User: The target is a MoaD/ThiS family protein from Actinomycetota, possibly a single domain of it. Where does this minibinder sit on it?

Target sequence: MNVRVRVPTQLRDLVAGASVIEVSVGSASDRVTTVATVLDALATQHPALERRIREEQGQTRPHVNVFVGSDNVRDRDGPATPVHASEELSIIPAVSGG

Starting binder: ESLLDKGLKALYEVADALGFDVDDEDRKKFIKELERQVGEQVDEIYKLAKKLKKKLSKKEAEEEVIEEVKFIFKMQLLSFMKRKENQ

Predicted complex (target, then binder):
Amino acid sequence: MNVRVRVPTQLRDLVAGASVIEVSVGSASDRVTTVATVLDALATQHPALERRIREEQGQTRPHVNVFVGSDNVRDRDGPATPVHASEELSIIPAVSGG
Amino acid sequence: ESLLDKGLKALYEVADALGFDVDDEDRKKFIKELERQVGEQVDEIYKLAKKLKKKLSKKEAEEEVIEEVKFIFKMQLLSFMKRKENQ
Repeated sequence: MNVRVRVPTQLRDLVAGASVIEVSVGSASDRVTTVATVLDALATQHPALERRIREEQGQTRPHVNVFVGSDNVRDRDGPATPVHASEELSIIPAVSGG
Repeated sequence: ESLLDKGLKALYEVADALGFDVDDEDRKKFIKELERQVGEQVDEIYKLAKKLKKKLSKKEAEEEVIEEVKFIFKMQLLSFMKRKENQ
């Protein structure tokens, strides 16, 4: 299963300038995964990028939001939020105070 | 028209397209916080666009900045609106 991950401009130098990367998760027949599984795979495939997204203990950094489609995962099941093959993850700067 | 002015325009154009009602006090406060961040966001994204694609003209780089900023604001505004619906 390949999951599209949209990279904010601020982090694109860590992925050779790509605006979207494909992250391999599970097997080719899988149709659904979780945010945690995608970020764990990202830690293997693009470790420098993952370090900018998560703290050492696996928590998403306070200044970073992860979206599945248009849903902020902090408003869903957090790391357990489902990710379907048709959906895209986006890494978005968080707004302080909001 | 400056890049800051274009970024501010982009913020309010996205808010309007989403039906983000700025008459609400909580929504006014949130959009004012986004306004405060516009200058830093556009400058940072412009620098990185030029670093990654050195052959971009100023106009092309500014266009990339505005498209990125529109996407970022869209996601932040949508997230805020969904939280208000679930209160």

Model: The binder's second and third helices cover a site comprising the target's R6 to D13, F67 to D75, and the tail from S90 onward. Every structure and binding outcome here is computed, not measured. Each round is compared with the parent, the best design so far.

User: What does the substitution E68G do in the first round?

Model: It is predicted to be damaging. The binder's E68 forms salt bridges with target R6 and R12 and hydrogen bonds with T9, including its backbone. Glycine keeps none of these, and probably also loosens the third helix.

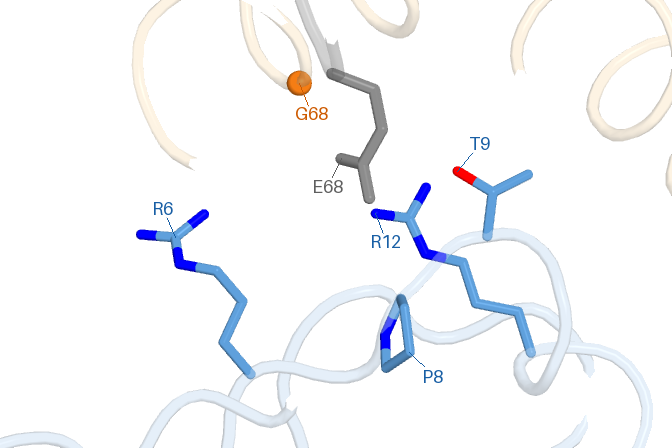
E68G beside target R6, T9 and R12, with the old side chain gray, the new one orange and target residues blue. In every panel, a dashed line is a polar contact in that particular model; only those that persist from model to model count as bonds in the text.

User: And E44L+Q76E?

Model: Expect a weaker binder. Leucine loses E44's contact with target Q10. Glutamate at 76 still touches target V95 but loses the hydrogen bond to the P93 backbone, plausibly because it lacks glutamine's donor group. Binder F30 and E33 also leave V95. Either substitution could be responsible.

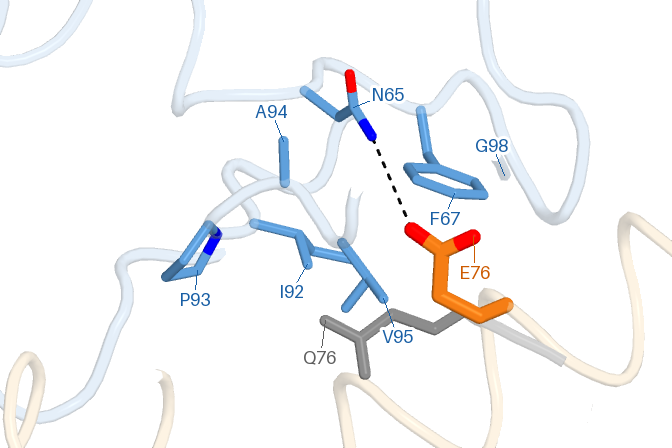
Q76E with target P93, A94 and V95.

User: What about E33Y+L52K?

Model: The pair is predicted to be very damaging. In the parent, E33 lies against target V95 and hydrogen bonds to S96, while L52 rests on target D13 and G17. The variant cannot be placed reliably, so the effects of the bulky ring and the new charge remain unresolved.

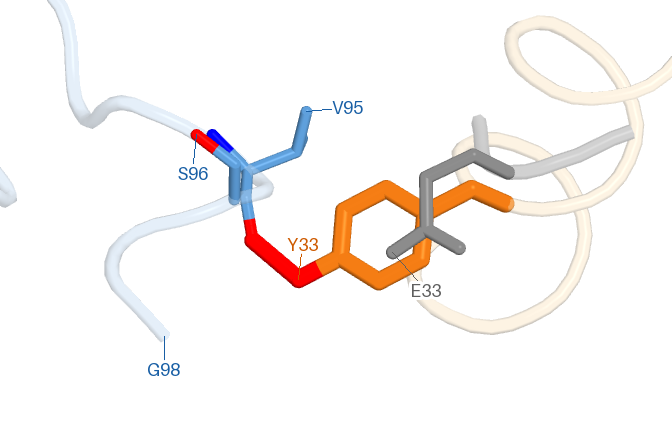
E33Y near target V95 and S96.

User: How does L34V+R83W fare?

Model: This is expected to be a stronger binder, and it becomes the parent. Valine keeps leucine's nonpolar contact with target V95. Tryptophan gives up R83's salt bridge with target D75 and only grazes that residue, and binder S79 loses its hydrogen bond to it too. Those bonds seem dispensable, but the contacts do not explain the gain, and neither substitution can be credited alone.

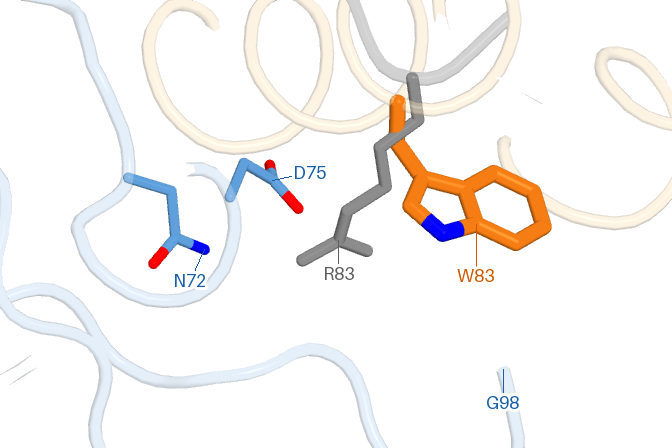
R83W near target N72 and D75.

User: What happens with Q37L+S79R?

Model: A much weaker binder is expected, with no dependable placement. The parent's Q37 skims target A94 to S96, and its S79 sits against target F67 while hydrogen bonding to N72. Arginine may be too large for serine's space, though the leucine could also contribute.

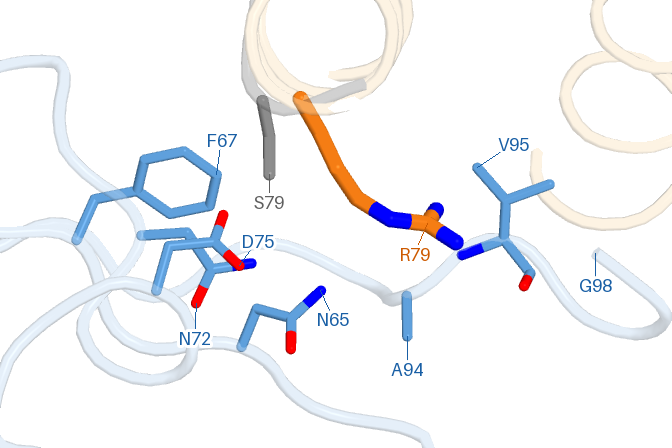
S79R, laid onto the parent's pose, with target F67, N72 and D75.

User: And E33M?

Model: It is predicted to be highly damaging. This parent's E33 touches target V95 and S96, whereas methionine touches V95 and G97. Glutamate's charge may suit this stretch of the tail better, although so modest a shift hardly explains so large a loss.

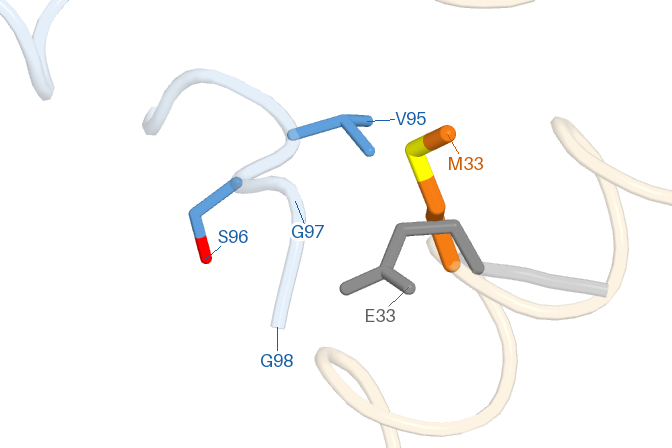
E33M with target V95, S96 and G97.

User: What does V69L change?

Model: It is predicted to be tolerated, with about the same result, so the parent stays. Neither residue at binder position 69 makes lasting contact with the target, which may be why the extra carbon matters little.

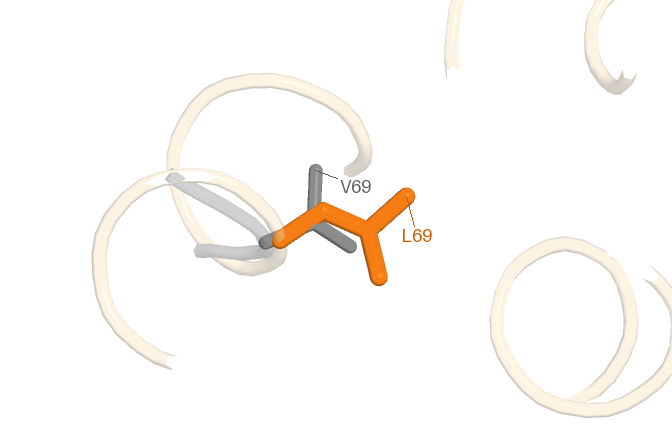
V69L, with no target residue close enough to be drawn.

User: What about E68R?

Model: The variant is expected to be a far weaker binder. The glutamate's salt bridges with target R6 and R12 and its bond to the T9 backbone give way to a model with no reliable binding position. A positive side chain between those arginines would probably be repelled.

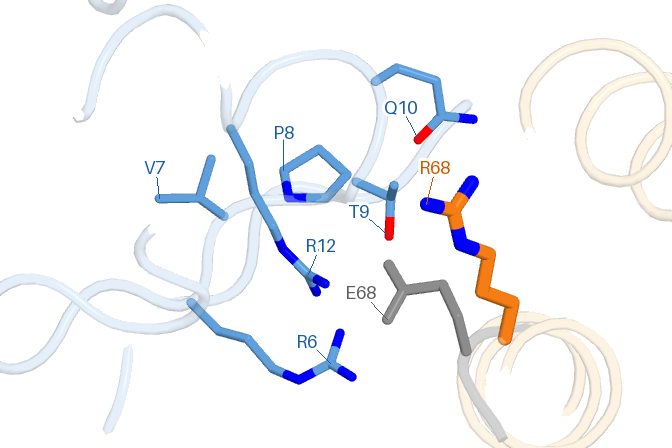
E68R, laid onto the parent's pose, with target R6, T9 and R12.

User: And F71K?

Model: That substitution is predicted to be severely damaging. The binder's F71 ring lies across target R6, S90 and I92, and with lysine the docking becomes uncertain. Lysine likely covers I92 poorly while bringing positive charge next to R6.

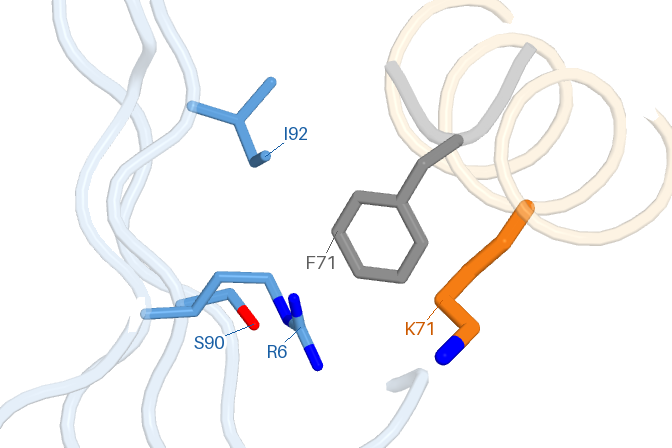
F71K with target R6, S90 and I92.

User: How does E33H do?

Model: It is expected to be a weaker binder, though less severely so than E33M. Histidine trades glutamate's contacts with target V95 and S96 for G97. Both replacements lose S96 and the negative charge, suggesting that one or both matter.

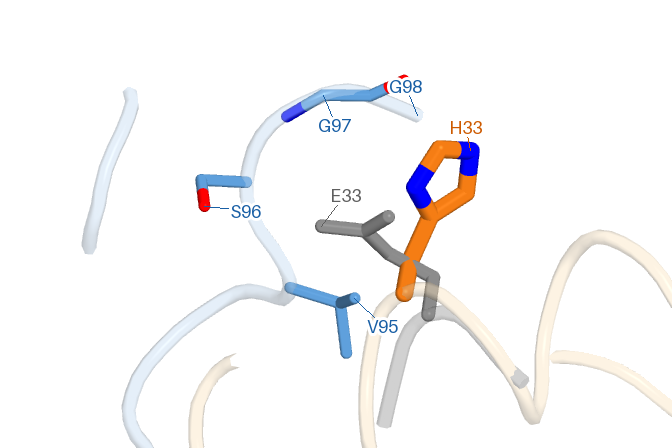
E33H with target V95, S96 and G97.

User: What about A49T?

Model: It is predicted to be highly advantageous and is carried forward. Like alanine, threonine only brushes target T9, and binder L52 loses its contact with target G17. The larger side chain might adjust how the binder's helices sit together, but the contacts do not account for the gain.

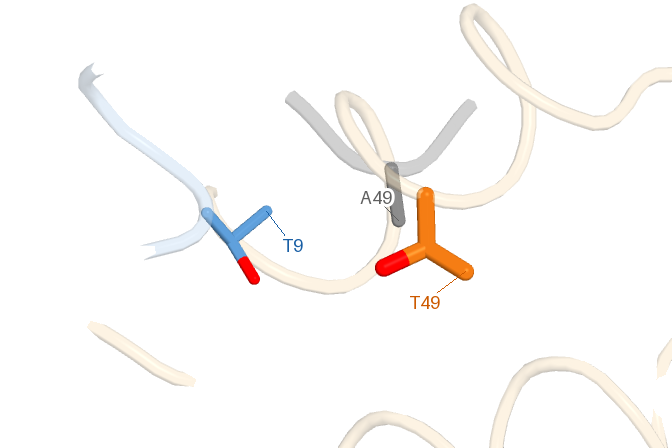
A49T near target T9.

User: And M75N on that parent?

Model: A much weaker binder is expected. The binder's M75 nestles against target F67, S70 and I92, while the asparagine variant has no trustworthy placement. A short polar side chain probably cannot cover this largely hydrophobic patch.

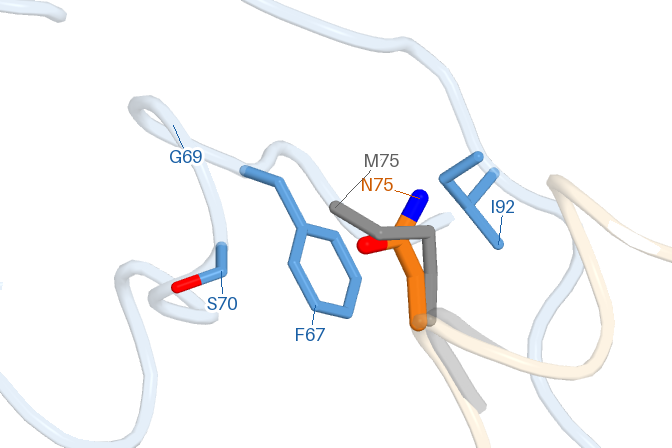
M75N, laid onto the parent's pose, with target F67, S70 and I92.

User: What comes of E44P+S79A?

Model: Together they are predicted to be very damaging. Position 44 loses its faint contact with target Q10. Alanine at 79 lacks serine's hydrogen bond to target N72 and only skims F67. Proline may also disrupt the second helix, so the loss cannot be pinned on the missing hydroxyl.

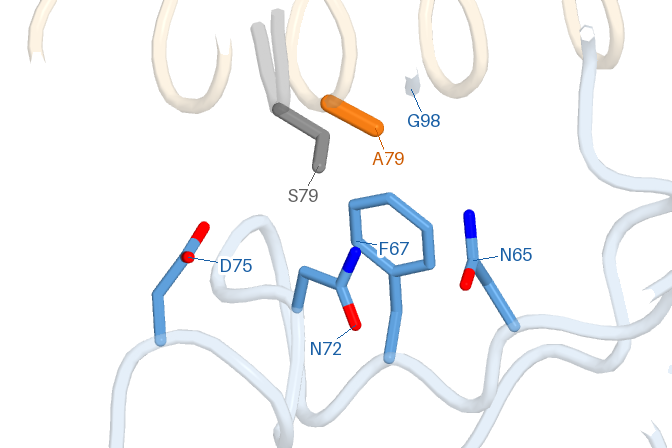
S79A with target N65, F67 and N72.

User: And Q76F+L78T?

Model: This is expected to be a weaker binder. Phenylalanine at 76 meets target N65, F67 and I92, abandoning glutamine's contact with V95 and its bond to the P93 backbone. Binder Q37 also loses a bond to the target's A94 backbone. Position 78 grazes target S70 either way. The new hydrophobic contacts may not repay the lost bonds, though L78T's share is unknown.

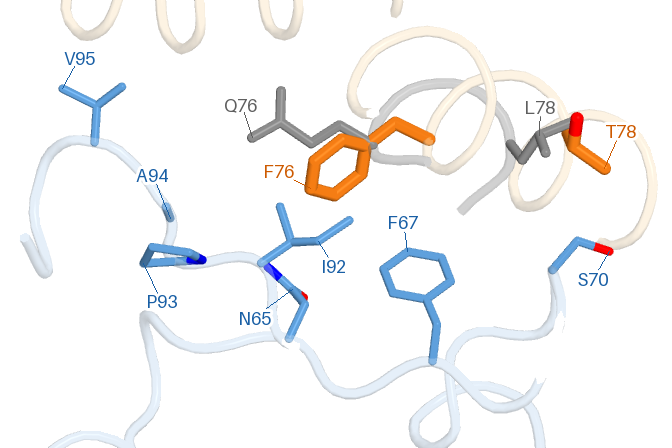
Q76F and L78T with target F67, S70, I92 and P93.

User: What does E68S do?

Model: The prediction is that it is strongly damaging. Serine keeps a hydrogen bond to target T9 but loses the bond to its backbone and the salt bridges with R6 and R12. Along with glycine and arginine, this points to a need for negative charge. The contacts do not explain why serine's loss is larger than glycine's.

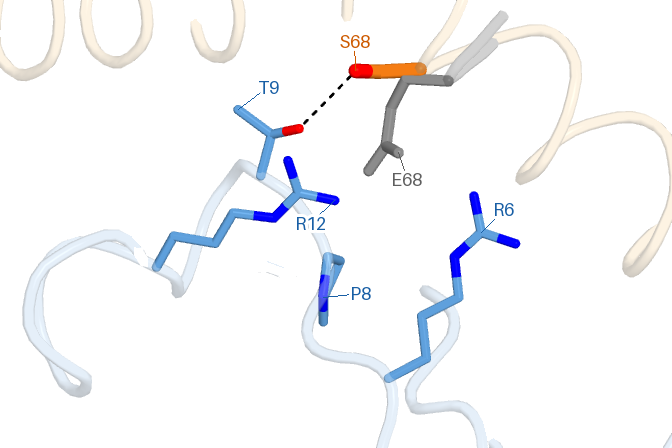
E68S with target R6, T9 and R12.

User: How about I72V?

Model: It is predicted to be advantageous and joins the parent. The binder's isoleucine touches target P93, whereas valine touches I92. The smaller side chain may fit better beside the tail. That is tentative, since binder E68 also loses a hydrogen bond to target T9, and K82 its salt bridge with target D71.

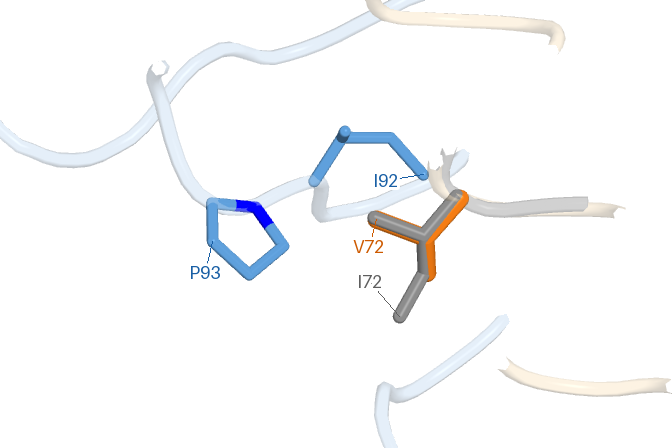
I72V with target I92 and P93.

User: And M75N with that valine in place?

Model: Again a far weaker binder is expected. Methionine here contacts target F67 and I92, and asparagine leaves the complex without a convincing arrangement. The repeat supports a need for nonpolar bulk at this position.

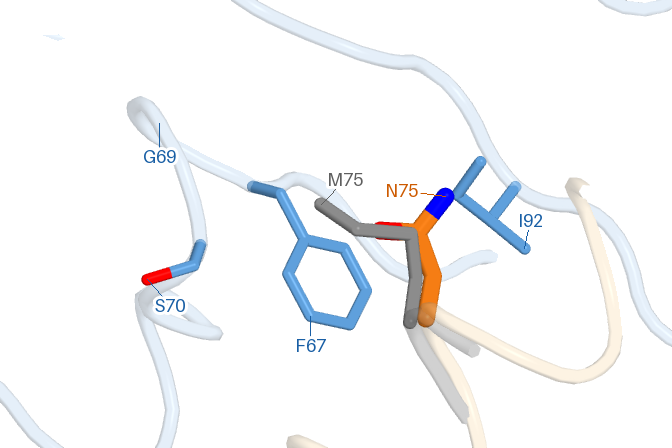
M75N with target F67, S70 and I92.

User: What about Q76H?

Model: It is predicted to be damaging. Histidine retains glutamine's bond to the target's P93 backbone and its V95 contact, and adds I92 and A94. However, binder F30 leaves V95 and binder I45 leaves target Q10. That backbone bond is apparently not enough. Every variant at 76 loses the F30 contact, hinting that glutamine helps position the tail.

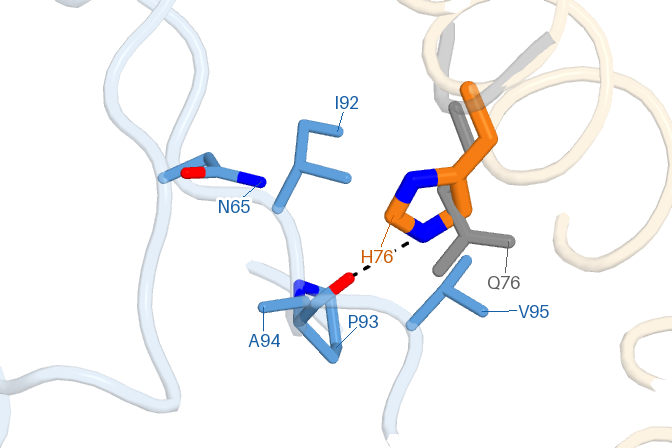
Q76H with target I92, P93, A94 and V95.

User: Which design is best overall?

Model: The one carrying L34V+A49T+I72V+R83W. It is expected to be a much stronger binder than the start, and its interface is modelled with confidence.

Its sequence is: ESLLDKGLKALYEVADALGFDVDDEDRKKFIKEVERQVGEQVDEIYKLTKKLKKKLSKKEAEEEVIEEVKFVFKMQLLSFMKWKENQ

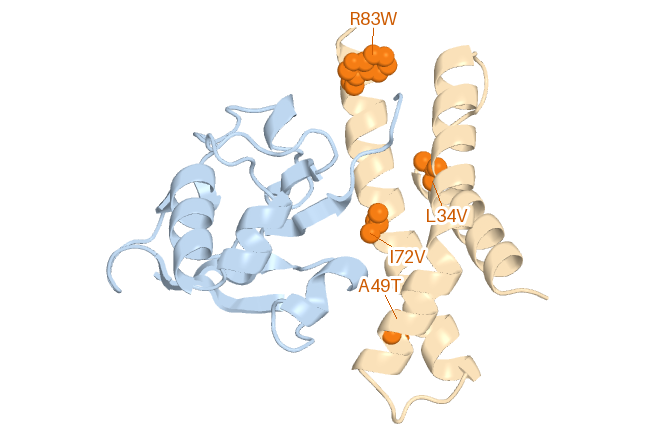
The final complex, with the target pale blue, the binder pale orange and the side chains that differ from the start as orange spheres.

User: So what does this target want from a binder?

Model: The predictions favor an acidic residue at binder position 68, facing target R6, R12 and T9. Beside it, they favor hydrophobic cover for target I92 and F67, supplied by the binder's aromatic F71, long M75 and compact V72.

Along the target's tail, they favor glutamate at binder 33 and glutamine at 76, with F30 and V34 against target V95. Binder I45 and L48 cover target T9 and Q10, and threonine is preferred to alanine at 49 for unclear reasons. A small hydrogen-bonding residue at 79 looks suited to target N72, though that evidence comes only from paired substitutions.

The predictions argue against removing or reversing the charge at binder 68, putting lysine at 71 or asparagine at 75, and replacing E33 or Q76, even when the replacement touches more of the target.